# Minibinder design against a Cutibacterium DUF4865 protein

The target was a DUF4865 family protein from Cutibacterium, possibly a single domain of it. Its site combined the strands around Y27–W33 and Q62–V66, a helix bearing I52 and F56, and a patch around L151.

Target sequence: LMDGYHGLEFKAYLIHEKVKGAPQNSYAPFYVWRDIEGMRQFCWGELGYSAIVRDFGRHPIQDWTVHQLVNGTADYSAARSLTVKTVPLPTSTAPSHCIEDITADFLAASTDSTIARVTAVDITTWTVILVELSSHDADQSPTNAIAYEVLHVSATA

The starting binder had 66 residues, with helices followed by a C-terminal strand that paired with the target's strands.

Starting sequence: MSELKQRFVALVEAQLYIDNALEGLSEKTLKEIKEAIRRLRKFAENTDDDEFNSDTPFRAFIFRLS

Modelled complex:
Amino acid sequence: LMDGYHGLEFKAYLIHEKVKGAPQNSYAPFYVWRDIEGMRQFCWGELGYSAIVRDFGRHPIQDWTVHQLVNGTADYSAARSLTVKTVPLPTSTAPSHCIEDITADFLAASTDSTIARVTAVDITTWTVILVELSSHDADQSPTNAIAYEVLHVSATA
Amino acid sequence: MSELKQRFVALVEAQLYIDNALEGLSEKTLKEIKEAIRRLRKFAENTDDDEFNSDTPFRAFIFRLS
């Protein structure tokens, strides 16, 4: 009997295609963890990423520390797209002020199609990402964001 | 479709079933998973064989809540 990963808020199975503007075709599993122990078990435990490594090798995994997650009114089962916008932080201003300035409107402006909005920080590069999981199709996404098609979302309680 | 593409699809299919098993595999969830697998196969078939290698089709995004 296999259980899901402990502490997983959701996993989106994403694709991005050259015909839709990507630099290459890619499959991008996207995870939001609420418990770091589940992430550890996935990343270097026996059953998660290890299965991918066995067939496809070990490659860099990109990660960010979550700033905030806000759920909208649409259900995870309605997911059709995930969009990512990346914003560098200015070097001359305290990070706490920059992050709030960059994220506040995005977090407040959810729509009826919003399933979740996630803001997160990569402290190696000092960039913020603004992520929306949505029931809209990917072709309806803002022009300044990267839009992925969602094949499925697995969400745990 | 090539053997590498077939293994890729099989691996993601297994993950779909494993990741959704806790909620039970209702008829609705099974239909959603089968549609996701159909779309994944089309994605793999549409990817050039020389581009579809161990380095290219997997990009993972992992976020942590504090």

All structures and binding effects described here were computed, not measured. Substitutions refer to the binder, and each variant was built on and compared with the best design so far.

## 1. F58R and A60F

Together, F58R and A60F gave a large predicted loss. Loop residue F58 had rested against target Y27, I52 and F56, and A60 against P29 and I61. Arginine may have suited that hydrophobic patch poorly, but no reliable pose emerged to show what happened.

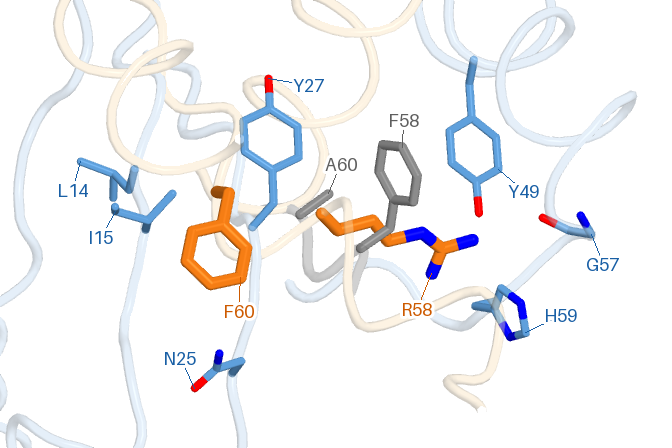
F58R and A60F overlaid on the earlier pose near target Y27 and Y49, with old side chains gray, new ones orange and target residues blue. Dashes in these pictures mark polar contacts in a single prediction; the description keeps to bonds found in a majority of the models.

## 2. S54I and A60Y

With S54I and A60Y, computed binding held level. In the loop, I54 reached target F56, while Y60 added contacts with target Y31, F42, Y49 and I52. Position 60 evidently had room for a ring, though filling it brought no net benefit here.

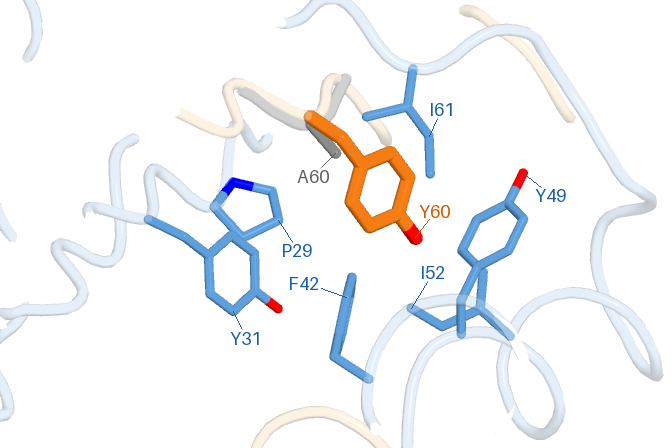
A60Y among target P29, Y31, F42 and Y49.

## 3. F43M and R64W

F43M with R64W performed on par in silico. Methionine preserved phenylalanine's helix 2 contacts, including target I15 and Y27, suggesting that a ring was optional. On the strand, W64 reached target W33 but lost a backbone hydrogen bond to target W64.

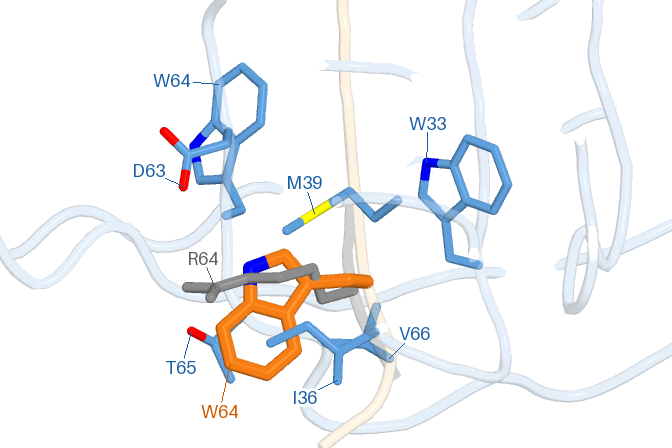
R64W beside target W33, I36 and M39.

## 4. L40Y and I62V

L40Y and I62V were predicted to destabilize the complex. Y40 added target Y27 to its L151 contact. Strand residue I62 had packed against target Y31, M39, F42 and I61, whereas V62 only grazed the target and lacked the backbone bonds to Q62 and W64. Weakened strand pairing was the likelier cause.

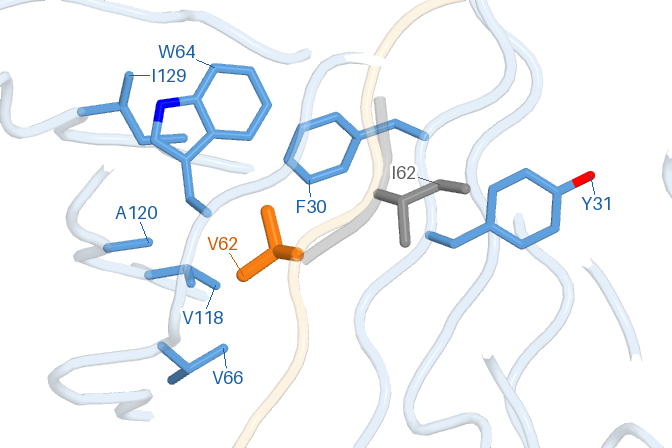
I62V near target Y31, W64 and V66.

## 5. L11K and F58M

The pairing of L11K and F58M left computed binding essentially unchanged. In helix 1, K11 gave up packing on target A51 and I52 and took over binder R7's salt bridge to target D55. M58 stayed hydrophobic, retaining target Y27 and I52 while exchanging F56 for P29.

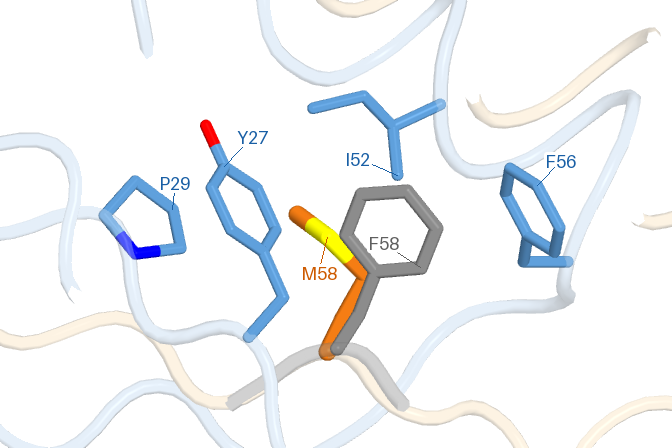
F58M with target Y27, P29, I52 and F56.

## 6. F58I and R59V

F58I and R59V produced no clear predicted change. The pose shifted, however: I58 met target A28, F30, W64 and Y148, previously the partners of binder F61, and V59 moved its backbone pairing from target Y27 to Q62. The strand apparently slid, letting other hydrophobic residues fill the same sites.

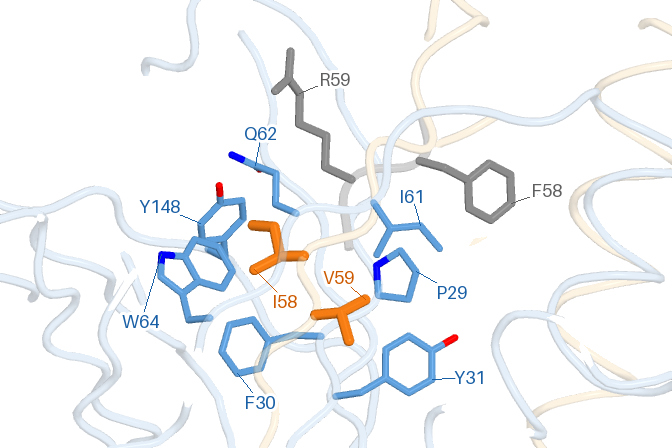
F58I and R59V near target F30, Y31 and W64, with the old binder overlaid on the new pose.

## 7. L22R and S66N

Combining L22R and S66N brought a predicted gain, and both were carried forward. R22, in helix 1, lay against target D3 as leucine had, and a positive charge plausibly suited that acidic neighbor better. Terminal N66 only brushed target W33, R34 and I36. Binder R64 gained a hydrogen bond to target T65, but neither substitution could be credited alone.

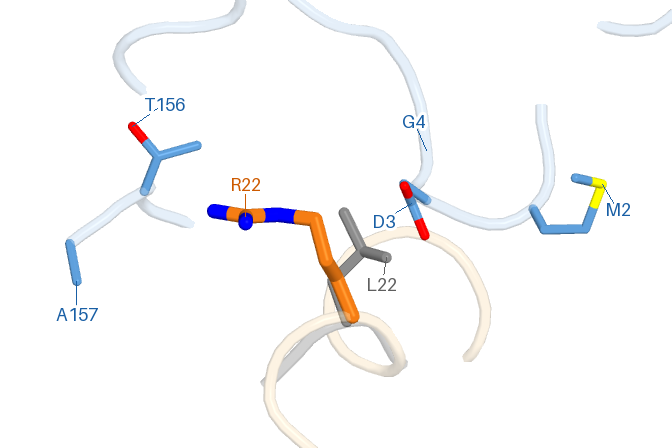
L22R near target M2, D3 and G4.

## 8. N46S and R59I

Computed binding stayed about the same with N46S and R59I. Position 46, in helix 2, remained marginal to target E17 and N25. I59 kept the backbone bond to target Y27, an interaction that needs no particular side chain.

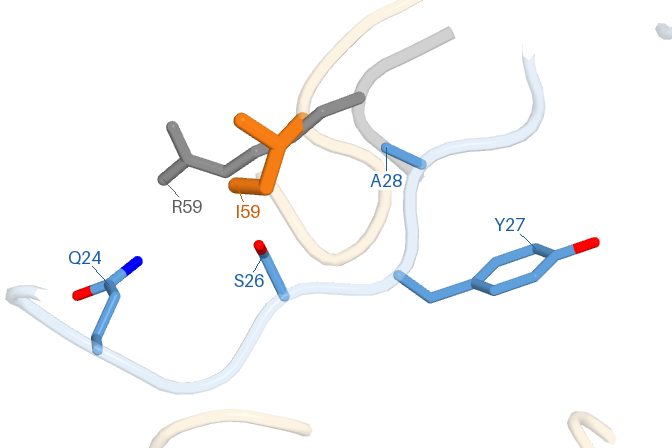
R59I alongside target S26, Y27 and A28.

## 9. R22N and F43Y

The R22N and F43Y variant underperformed in silico. N22 left target D3 to hydrogen-bond with the G4 backbone. Y43 retained its packing and added bonds to the backbone of target S26 and Y27. Losing the charge near D3, or accommodating a hydroxyl at a packed site, may have outweighed the new bonds.

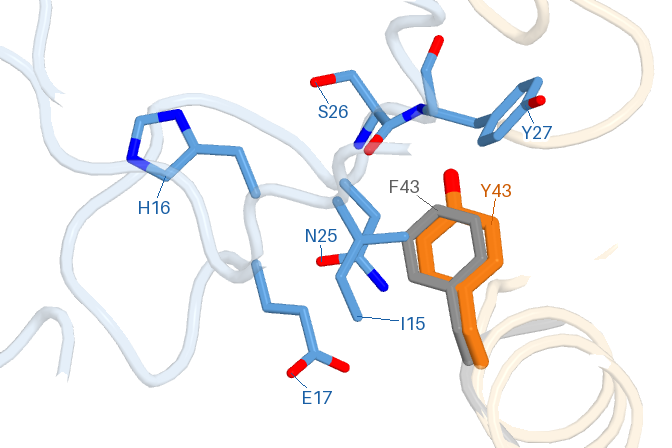
F43Y among target I15, E17, S26 and Y27.

## 10. A36S and S54Y

A36S and S54Y sent computed binding down. In helix 2, serine replaced alanine's packing on target L151 with hydrogen bonds to that residue's backbone and to H152. Y54 touched target F56, as serine had, and binder F61 lost target Y148. The new bonds may not have repaid the cost of shedding water.

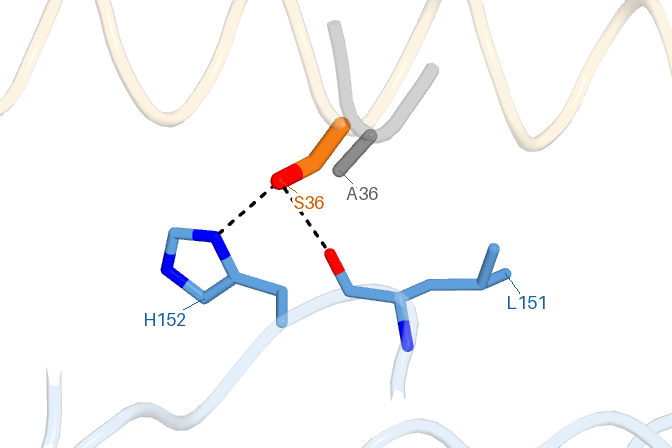
A36S beside target L151 and H152.

## 11. P57L and F63L

P57L with F63L was predicted to stabilize the complex, and both were kept. Loop residue 57 moved from target F56 to N25 and S26 and formed a backbone bond with Y27, plausibly helped by the amide hydrogen that proline lacks. L63 retained the strand pairing and the hydrophobic pocket around target F30, V32 and W64, trading V131 for V118. Either could have helped.

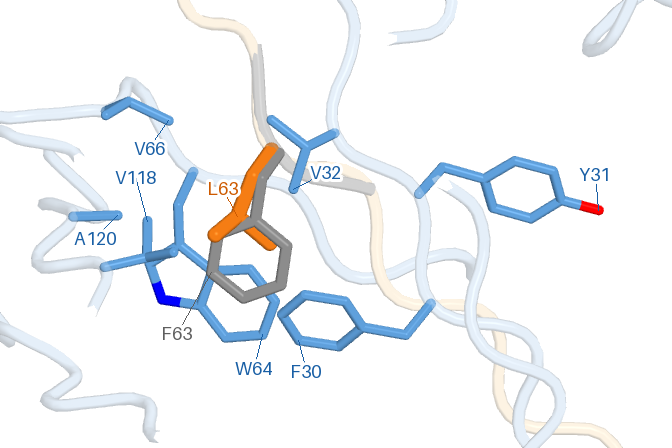
F63L among target F30, V32, W64 and V118.

## 12. R39Q and L40M

A predicted loss followed R39Q and L40M. In helix 2, Q39 still touched target L151 but lost arginine's salt bridge to E149 and hydrogen bond to the V150 backbone. M40 added target I15 and Y27, which apparently did not offset those polar losses.

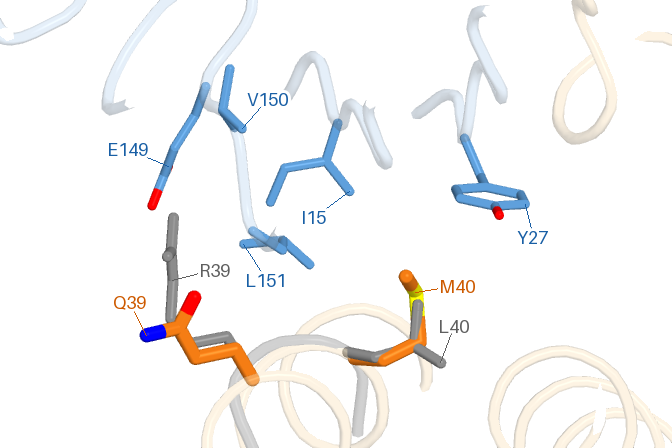
R39Q and L40M near target Y27, E149, V150 and L151.

## 13. A60D and L65P

Computed binding went up with A60D and L65P, which both joined the best design so far. D60 kept its backbone bond to target Q62 and added packing on P29. Just past the strand, P65 lost the backbone bond to target W33 and settled along W33–I36, while binder N66 gained a bond to the target V66 backbone. Proline may have stiffened the tail favorably, though its effect was not isolated.

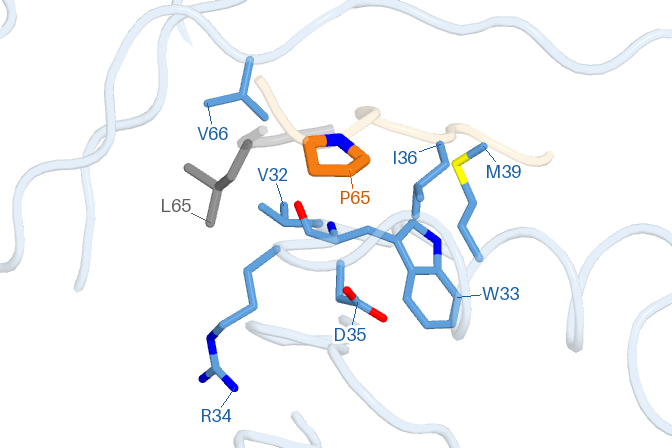
L65P along target W33, R34, D35 and I36.

## 14. Q15E and E23S

Q15E and E23S made little difference in silico. In helix 1, E15 added a salt bridge to target K11 and kept its bond to Y13, while S23 lost target T156. The changes may have canceled, or both may have been minor.

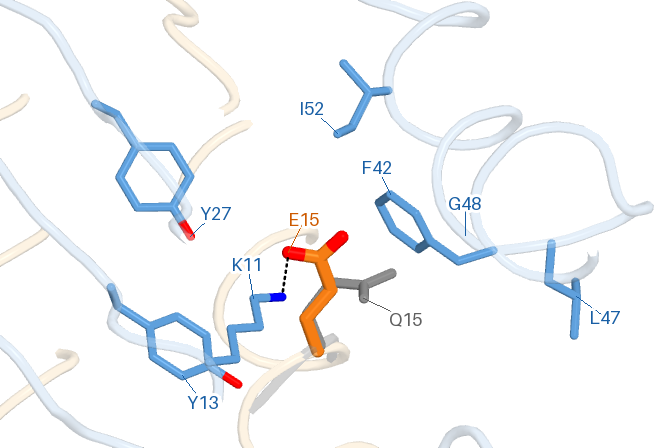
Q15E near target K11 and Y13.

## 15. I33L and L40D

Predicted binding was roughly unchanged by I33L and L40D. In helix 2, L33 turned a glancing contact with target H152 into packing, and D40 still lay against target L151. Tolerance of a charge suggested that position 40 was not deeply buried.

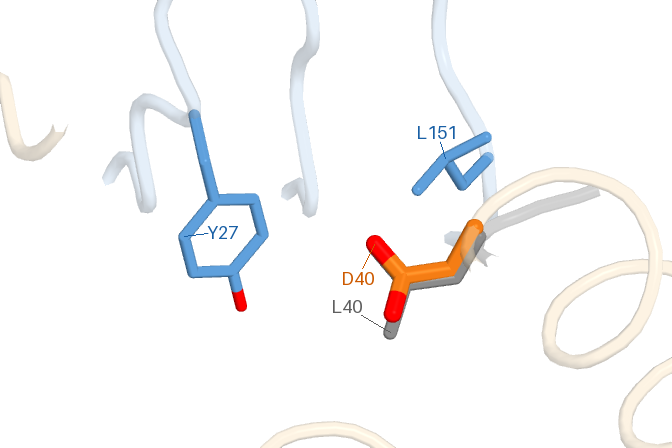
L40D near target Y27 and L151.

## 16. R7V and F8I

R7V and F8I were predicted to destabilize the complex severely. V7 touched target F56 but lost the D55 salt bridge, and I8 kept F56 but lost Y27. Binder L4 and L11 also lost their packing on the target helix. Two β-branched residues, which favor helices less, may have unseated the start of helix 1.

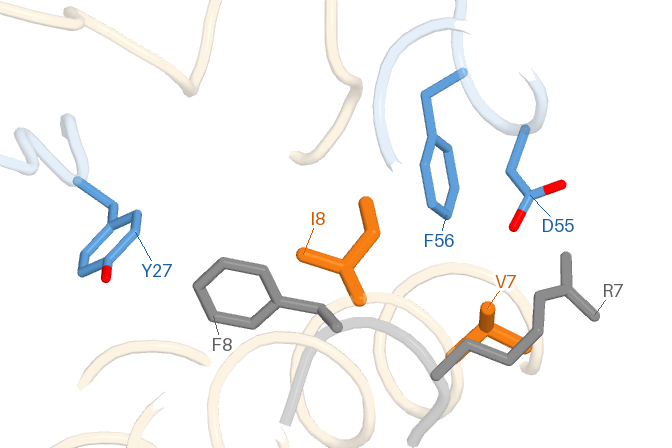
R7V and F8I near target Y27, D55 and F56.

## What the target wants from a binder

The best design overall was variant 13, carrying L22R, P57L, A60D, F63L, L65P and S66N. It far outperformed the start in silico, with a confidently predicted interface.

Final sequence: MSELKQRFVALVEAQLYIDNAREGLSEKTLKEIKEAIRRLRKFAENTDDDEFNSDTLFRDFILRPN

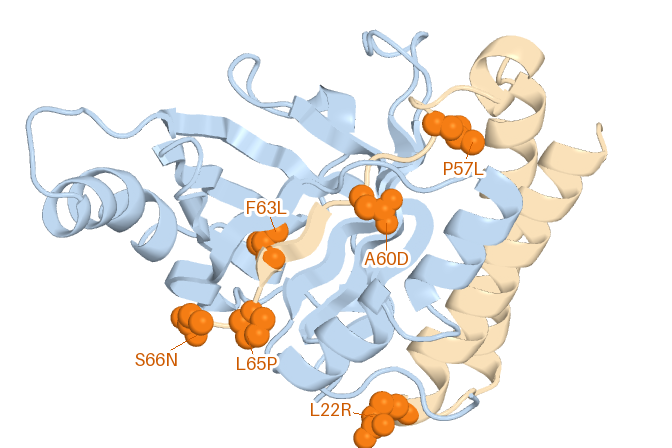
The final complex, with the target pale blue, the binder pale orange and side chains changed from the start as orange spheres.

The predictions favored backbone pairing along binder residues 57–64, with hydrophobic side chains filling the neighboring pockets: F58 against target Y27 and I52, F61 and L63 against F30 and W64, and I62 against Y31 and M39. They also favored proline at 65 rather than 57.

On the helices, they favored aromatic F8 against target Y27 and F56, small A36 against L151, and phenylalanine or methionine at 43. Arginine was preferred at 7, 22 and 39, near target D55, D3 and E149–V150 respectively. Positions 46, 59 and 60 appeared more tolerant.

Since substitutions came in pairs, these preferences remain inferences. The predictions argued against a charge at 58, a smaller residue at 62, β-branched residues at both 7 and 8, and counting on extra hydrogen bonds at 36 or 43.